Student: The target is corrinoid adenosyltransferase from Halanaerobiaceae.

Target sequence: MSSIATKRGDKGKTSLLSGERVLKSDPQVEAYGVIDELNSWLGLARVKCDYSDIKEIIYKIQKDLFILAGELASRQKEAKDQIGKSHLDYLESNLECYQAEFNFTGFTVPGQSELGSYLDISRTICRRAERRIAAAEEENNITFSELVHKYVNRLSDVIYILSRTADKRELVTAVTEEVIKAMESEEN

Starting minibinder: SDEELEKITRKKVNKFVIKYLKEYLQQKGLIDDDLSEEQEEEVKKQFEKAKDEIQKIVMAYLKKKKQ

The two are predicted to dock like this:
């Protein structure tokens, strides 16, 4: 994407066979670029979130995504910080916790809440990031850690469960208020 | 009686869950009219745990207010 600001002598570009310009590191640039995009959408979800527990989880994930992005951008055998077992364990413990709260069977209409909608978008981007990571490995003949793959895969599950939890909480809140109102007006 | 109150509460919970989802779907342009009878039955079945949670909250509120 070209800048609207003037950058005299753009550097680091090369030509495709067709004459079109491309960066040699494009597959890895795509991979961590999608992680950056995911992080931005999770940021919007966090800002719009009224639930302190979900807010905390999103923020922790956002911090860990900086580690993931750096690892995906690394050419060296190891980035300074890497996704480790503790990051994966954090996702798995939250998935387990919120699966118990989530038992919202059968009804699958997404977008029942603003928060849930931002999280649904985030999930689809997370799944695209997973595909881009695999593509970067194949195209650049590199191998990322197994923990990177496990983390991204598990992250999409966590985002999914948080989205469904958000939708459920909004429905419970709205309907509870209406039922109480109706019951009170029948009392006088 | 407590049993009668629970039944009345459950009826209202069912009604307002269906209303909430219908209004949401209409707002998003996913349906033009009311839910079909078949769709309403599916909604009644599919939200049982959420409805249980709502009923528990409402009954607790009503008990506290009675005291």
């Amino acid at each position: 994407m070209s800048s609207i600001a003037t950058k005299r002598g753009d550097k680091g570009k090369t030509s495709l066979l067709s004459g079109e310009r491309v960066l040699k590191s494009d597959p890895q640039v795509e991979a961590y670029g999608v992680i950056d995009e995911l992080n931005s959408w999770l940021g919007l979800a966090r800002v719009k979130c009224d639930y302190s527990d979900i807010k905390e989880i999103i923020y922790k994930i956002q911090k860990d995504l900086f580690i993931l992005a750096g690892e995906l951008a690394s050419r060296q055998k190891e980035a300074k910080d890497q996704i480790g077992k503790s990051h994966l364990d954090y996702l798995e413990s939250n998935l387990e916790c919120y699966q118990a709260e989530f038992n919202f069977t059968g009804f699958t209409v997404p977008g029942q809440s603003e928060l849930g909608s931002y999280l649904d978008i985030s999930r689809t981007i997370c799944r695209r990031a997973e595909r881009r990571i695999a593509a970067a490995e194949e195209e650049n003949n590199i191998t990322f850690s197994e923990l990177v793959h496990k983390y991204v895969n598990r992250l999409s599950d966590v985002i999914y469960i948080l989205s469904r939890t958000a939708d459920k909480r909004e429905l419970v809140t709205a309907v509870t208020e209406e039922v109480i109102k109706a019951m009170e007006s029948e009392e006088n | 009686s407590d049993e009668e109150l629970e039944k009345i509460t459950r009826k209202k919970v069912n009604k307002f869950v269906i209303k909430y989802l219908k209004e949401y779907l209409q707002q998003k342009g996913l349906i033009d009219d009311d839910l079909s009878e078949e769709q309403e039955e599916e909604v009644k079945k599919q939200f049982e745990k959420a409805k249980d949670e709502i009923q528990k909250i409402v009954m607790a509120y009503l008990k506290k207010k009675k005291q």

Tutor: All structures and binding changes here are computational predictions, not experimental observations.

Student: What does I8K do in the binder's first helix?

Tutor: Computed binding stays about level. Lysine keeps isoleucine's contact with the target's M183 and adds a salt bridge to E186. The binder's K65 meanwhile loses its bridge to target E187, which may cancel the gain. The starting design stays.

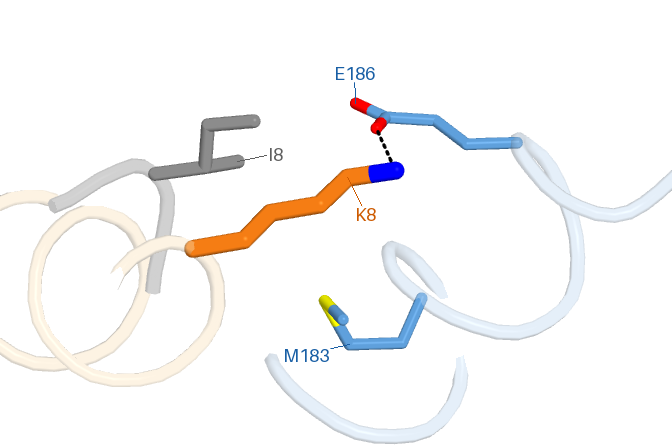
I8K beside M183 and E186, with the old side chain gray, the new one orange and target residues blue. Throughout, dashed lines are the polar contacts of just the one model drawn; the text follows the consensus of the predictions, so the two can differ.

Student: And L62F, in the second helix?

Tutor: It scores about the same as the start and is not kept. Leucine meets only the target's M183, while the larger ring also reaches I180 and E184. However, binder I8 loses M183, so packing may be redistributed more than improved.

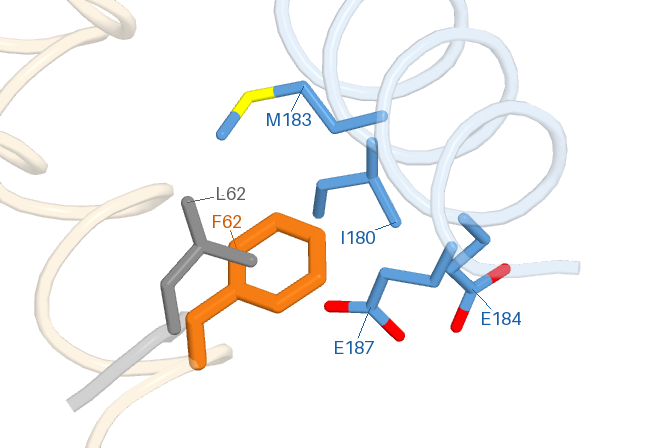
L62F with target residues I180, M183, E184 and E187.

Student: What about V43I, earlier in that helix?

Tutor: The prediction hardly moves, so valine stays. It rests against F107 in a target loop, whereas isoleucine finds no lasting partner. That particular contact seems to contribute little.

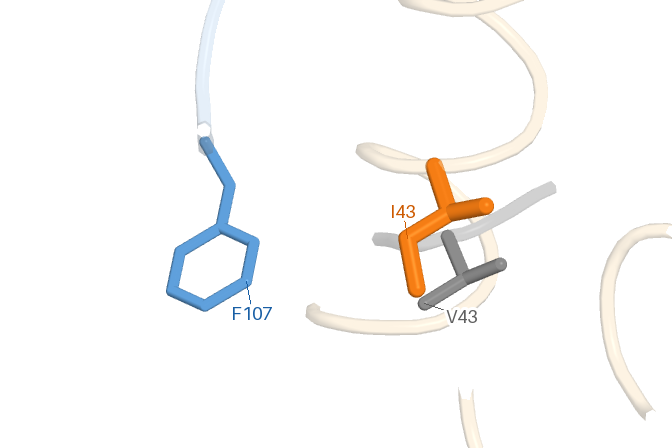
V43I near the target's F107.

Student: How does L25A+K49G fare, with one substitution in each helix?

Tutor: The pair is computed to be roughly neutral and is dropped. Alanine gives up L25's contact with target V109, and glycine gives up K49's faint touch on target A100. Neither original side chain appears essential in this pose.

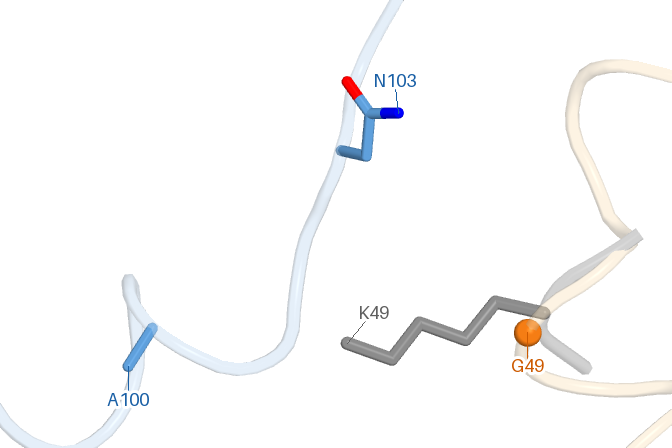
K49G with the target's A100 and N103.

Student: What happens with L25F?

Tutor: This mutant scores level with the start, which remains the best design so far. The side chain moves from the target's V109 to F107, apparently trading one hydrophobic contact for another of similar worth. Binder Q46 also stops lying against F107.

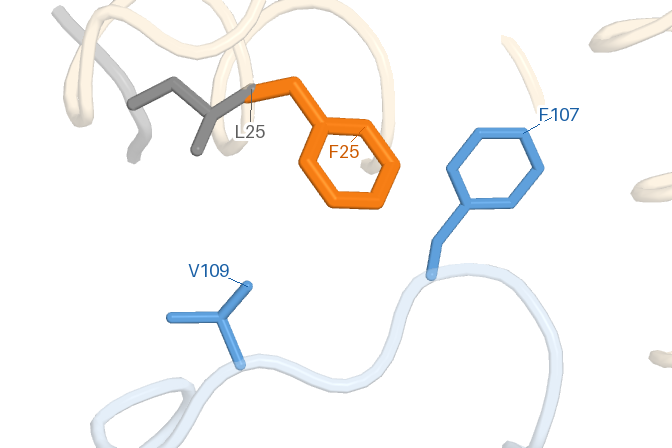
L25F alongside target F107 and V109.

Student: What does A50V do in the middle of the second helix?

Tutor: It comes out ahead in the prediction and becomes the best design so far. Alanine sits against target K168, while valine only grazes K168, L171 and V172. The pose shifts: binder Q46 gains target F104, while binder V17, Y20 and Y24 ease away from target V175, A174 and Q112, respectively. The extra bulk may seat the binder more suitably, but the contacts alone do not explain the gain.

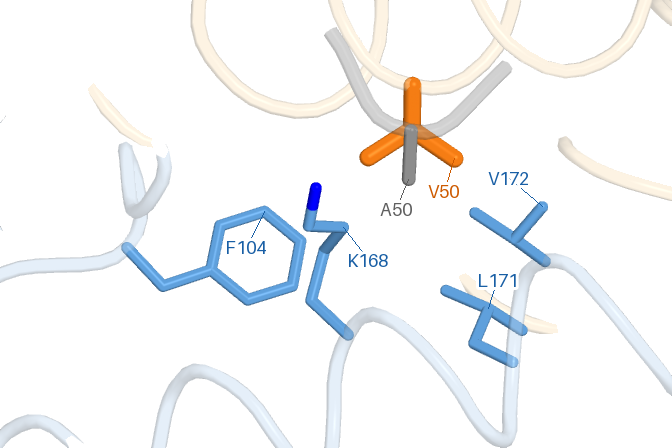
A50V among target residues F104, K168, L171 and V172.

Student: With V50 in place, what about Y24F in the first helix?

Tutor: Computed binding is essentially unchanged, so tyrosine stays. It only brushes target Q112, while phenylalanine, lacking the hydroxyl, settles against F104 and Q112. The hydroxyl seems to matter little in this design.

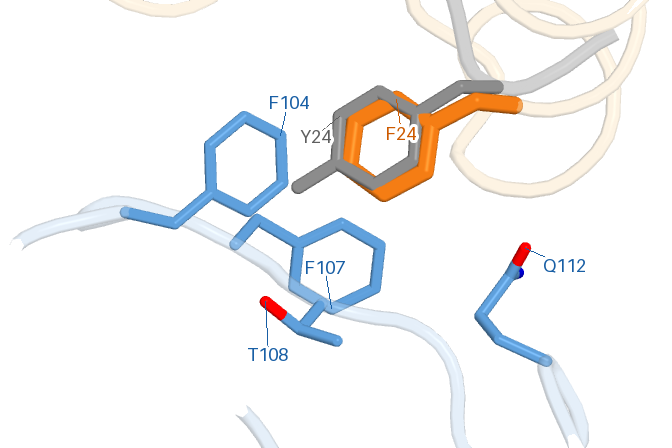
Y24F with target F104, F107, T108 and Q112.

Student: And I54E, in the second helix?

Tutor: It is predicted to destabilize the complex severely and is rejected. Isoleucine nestles against V172, V175 and T176 on the target's helix. The mutant cannot be placed reliably, so its contacts are unknown, but burying a charge on this largely nonpolar patch would probably be costly.

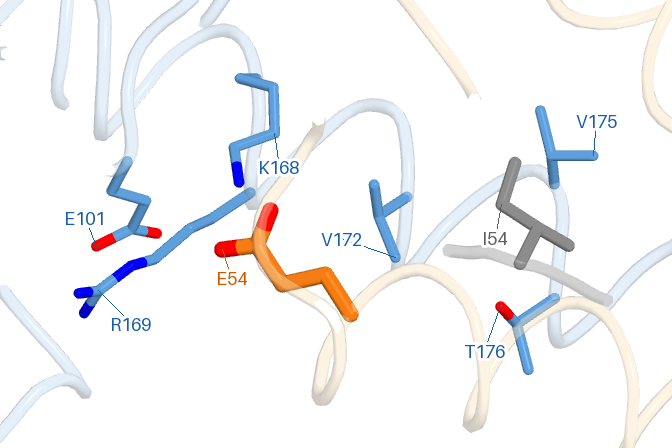
I54E laid onto the earlier design's pose, with target E101, K168, R169, V172, V175 and T176.

Student: How about I54T at the same position?

Tutor: It roughly ties with the best design so far in the prediction, and I54 stays. The smaller threonine holds on to target T176 but loses V172 and V175. The pose shifts, bringing binder Y24, K49 and V50 against target Q112, F104 and L171, respectively. These contacts may compensate, and threonine is uncharged and branched like isoleucine.

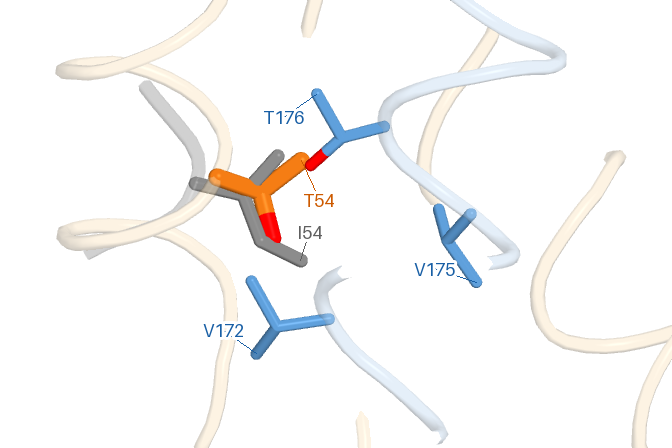
I54T beside target V172, V175 and T176.

Student: What comes of K12L+I54L?

Tutor: This mutant scores far below the best design so far and is discarded. K12, in the first helix, lies against target M183 and forms a salt bridge with E186, while I54 covers target V172, V175 and T176. No trustworthy pose emerges for the mutant. Leucine cannot make the bridge at 12, and its different branching may fit poorly at 54, but the blame cannot be apportioned.

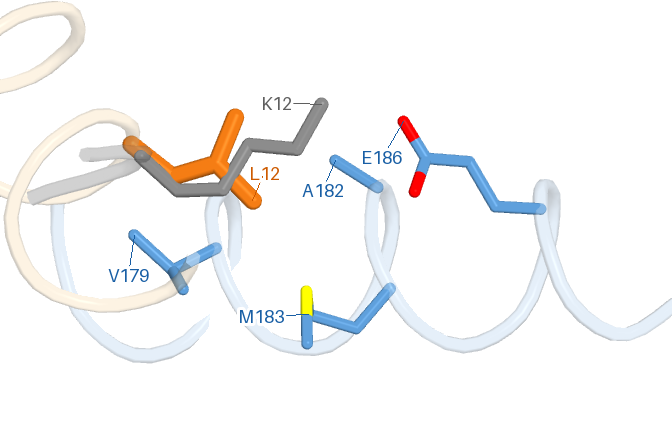
K12L with target V179, A182, M183 and E186.

Student: What does L62F do now that V50 is present?

Tutor: Again computed binding holds steady, and leucine stays. It now only skims target M183, while the ring meets I180, M183 and E184. Binder Q46 also gains target F102, and binder V58 gains M183. More contacts need not mean a better prediction.

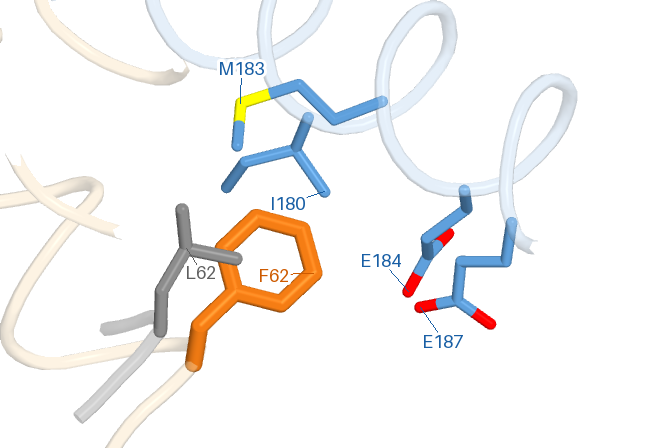
L62F near the target's I180, M183, E184 and E187.

Student: And I8R, back in the first helix?

Tutor: It is computed to be about neutral and is not adopted. Like lysine, arginine preserves the contact with target M183 and pairs with E186, and here binder V43 also picks up target F104. Salt bridges near water often bring little net benefit, which could explain both results.

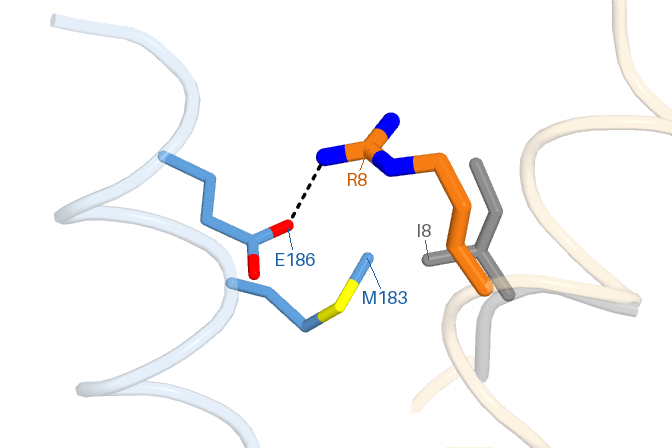
I8R next to target M183 and E186.

Student: What about Q46N, in the second helix?

Tutor: The prediction is much the same, so glutamine remains. It leans on the target loop at N103 and F104. The shorter asparagine keeps F104 and hydrogen-bonds to T105's backbone and side chain, while binder V17, Y20 and Y24 gain target V175, A174 and G111, respectively. The new hydrogen bonds may merely replace ones to water.

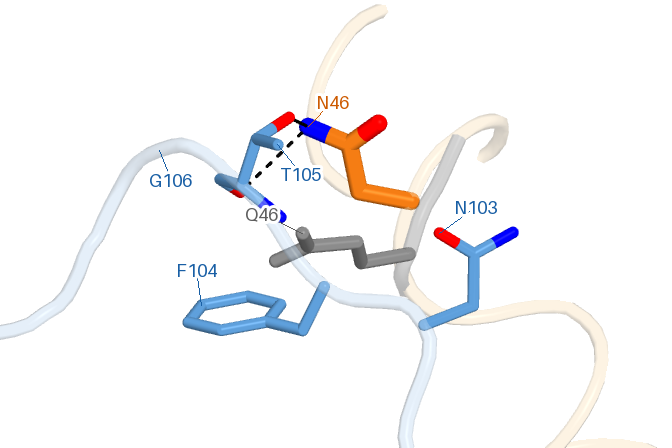
Q46N with target N103, F104, T105 and G106.

Student: How does L25Y fare, late in the first helix?

Tutor: Computed binding goes up, making A50V+L25Y the best design so far. Leucine has no stable partner in the preceding pose, whereas tyrosine reaches both F107 in the target's loop and L171 in its helix. Binder I31 and E42 also close around F107, and binder K49 hydrogen-bonds to target T105. The ring plausibly helps engage loop and helix together. The neutral L25F lacked V50, so that comparison does not isolate the hydroxyl.

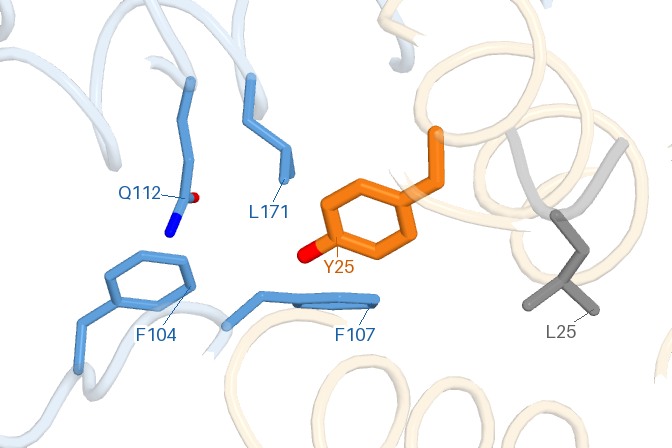
L25Y, with the old binder laid onto the new pose, beside target F104, F107, Q112 and L171.

Student: What happens on adding L21M+K63R?

Tutor: The pair is predicted to stabilize the complex, and both substitutions are carried forward. In the first helix, L21 contacts target L171, while the longer, flexible methionine spans L171 and V175. Binder Y24 leaves V175 and hydrogen-bonds to target Q112 and E170. Position 63, late in the second helix, has no persistent target contact with either side chain. That makes methionine the likelier contributor, though neither substitution appears alone.

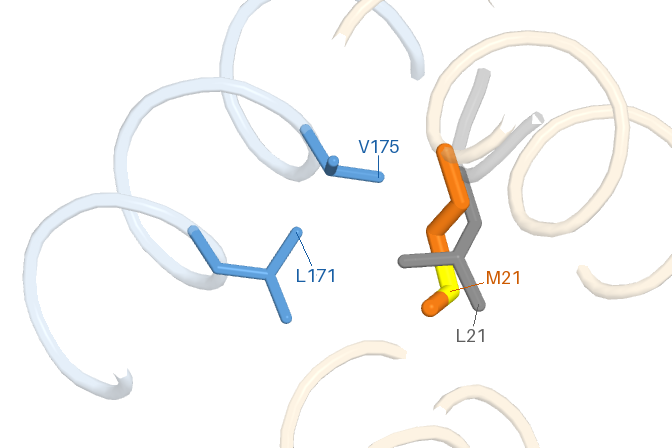
L21M with target L171 and V175.

Student: And M21S from there?

Tutor: It comes out behind in the prediction, so methionine stays. The short, polar serine loses target L171 and scarcely reaches V175, and binder Y24 loses its hydrogen bonds to target Q112 and E170. A sizeable nonpolar side chain here seems both to cover the target helix and to help position Y24.

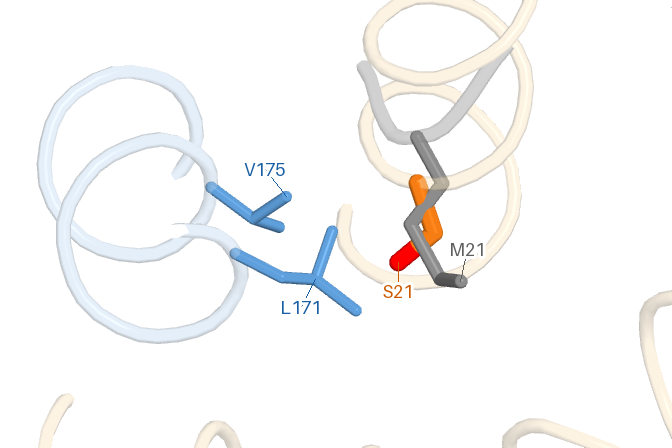
M21S beside target L171 and V175.

Student: What does F16V+Y61R do?

Tutor: Computed binding goes down sharply, and the pair is rejected. In the first helix, F16 spreads over target V179, A182, M183 and E186, whereas valine meets V175, E178 and V179. In the second, arginine keeps Y61's contact with target I180 but exchanges packing and a hydrogen bond with E184 for a salt bridge to E177. The pose shifts, with binder V13 moving from target M183 to V179, and binder Y20 losing E178 and V179. Losing either ring, or both, could be responsible.

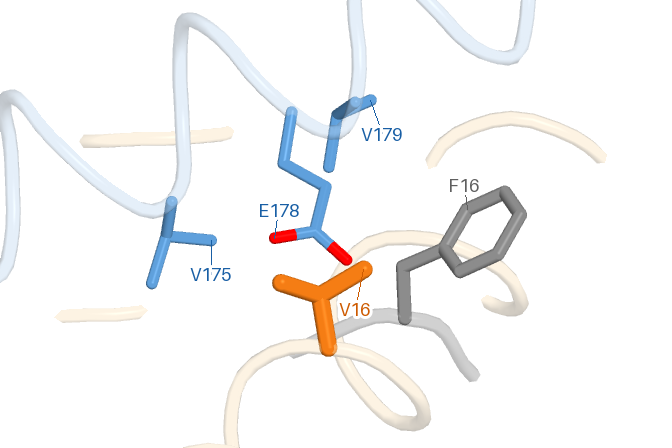
F16V, with the old binder laid onto the new pose, near target V175, E178 and V179.

Student: Which design is best overall?

Tutor: L21M+L25Y+A50V+K63R, which scores far above the start and has a confidently predicted interface.

Final sequence: SDEELEKITRKKVNKFVIKYMKEYYQQKGLIDDDLSEEQEEEVKKQFEKVKDEIQKIVMAYLRKKKQ

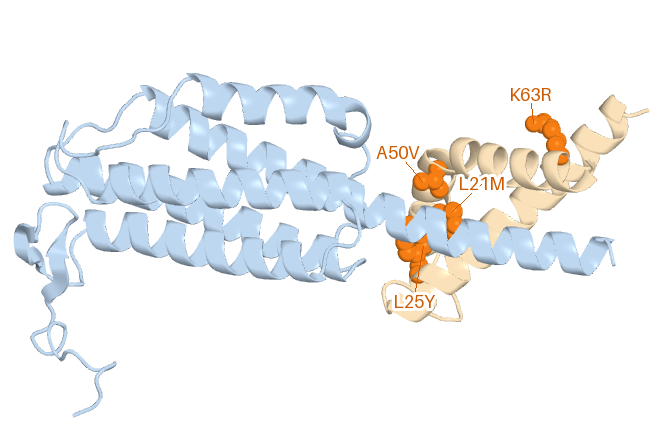
The final complex, with the target pale blue, the binder pale orange and side chains that differ from the start as orange spheres.

Student: So what does this target want from a binder?

Tutor: The predictions favor nonpolar coverage of the target helix from L171 to M183, joined to a grip on the loop around F104 and F107. On the binder, that means valine at 50 and, alongside it, tyrosine at 25 to reach both surfaces. Position 21 favors a long hydrophobic side chain such as methionine, and 54 an uncharged, branched one such as isoleucine, with threonine tolerated.

The binder's aromatic F16 and Y61 cover the far end of the target helix. Polar contacts line the edges: binder Y24 with target Q112 and E170, binder K12 with target E186, and binder E53 with target K168, though their individual worth is unsettled.

The predictions disfavor glutamate at 54, serine at 21, and the pairs K12L+I54L and F16V+Y61R. Extra salt bridges at 8, hydrogen bonds at 46 or bulk at 62 bring no clear computed gain.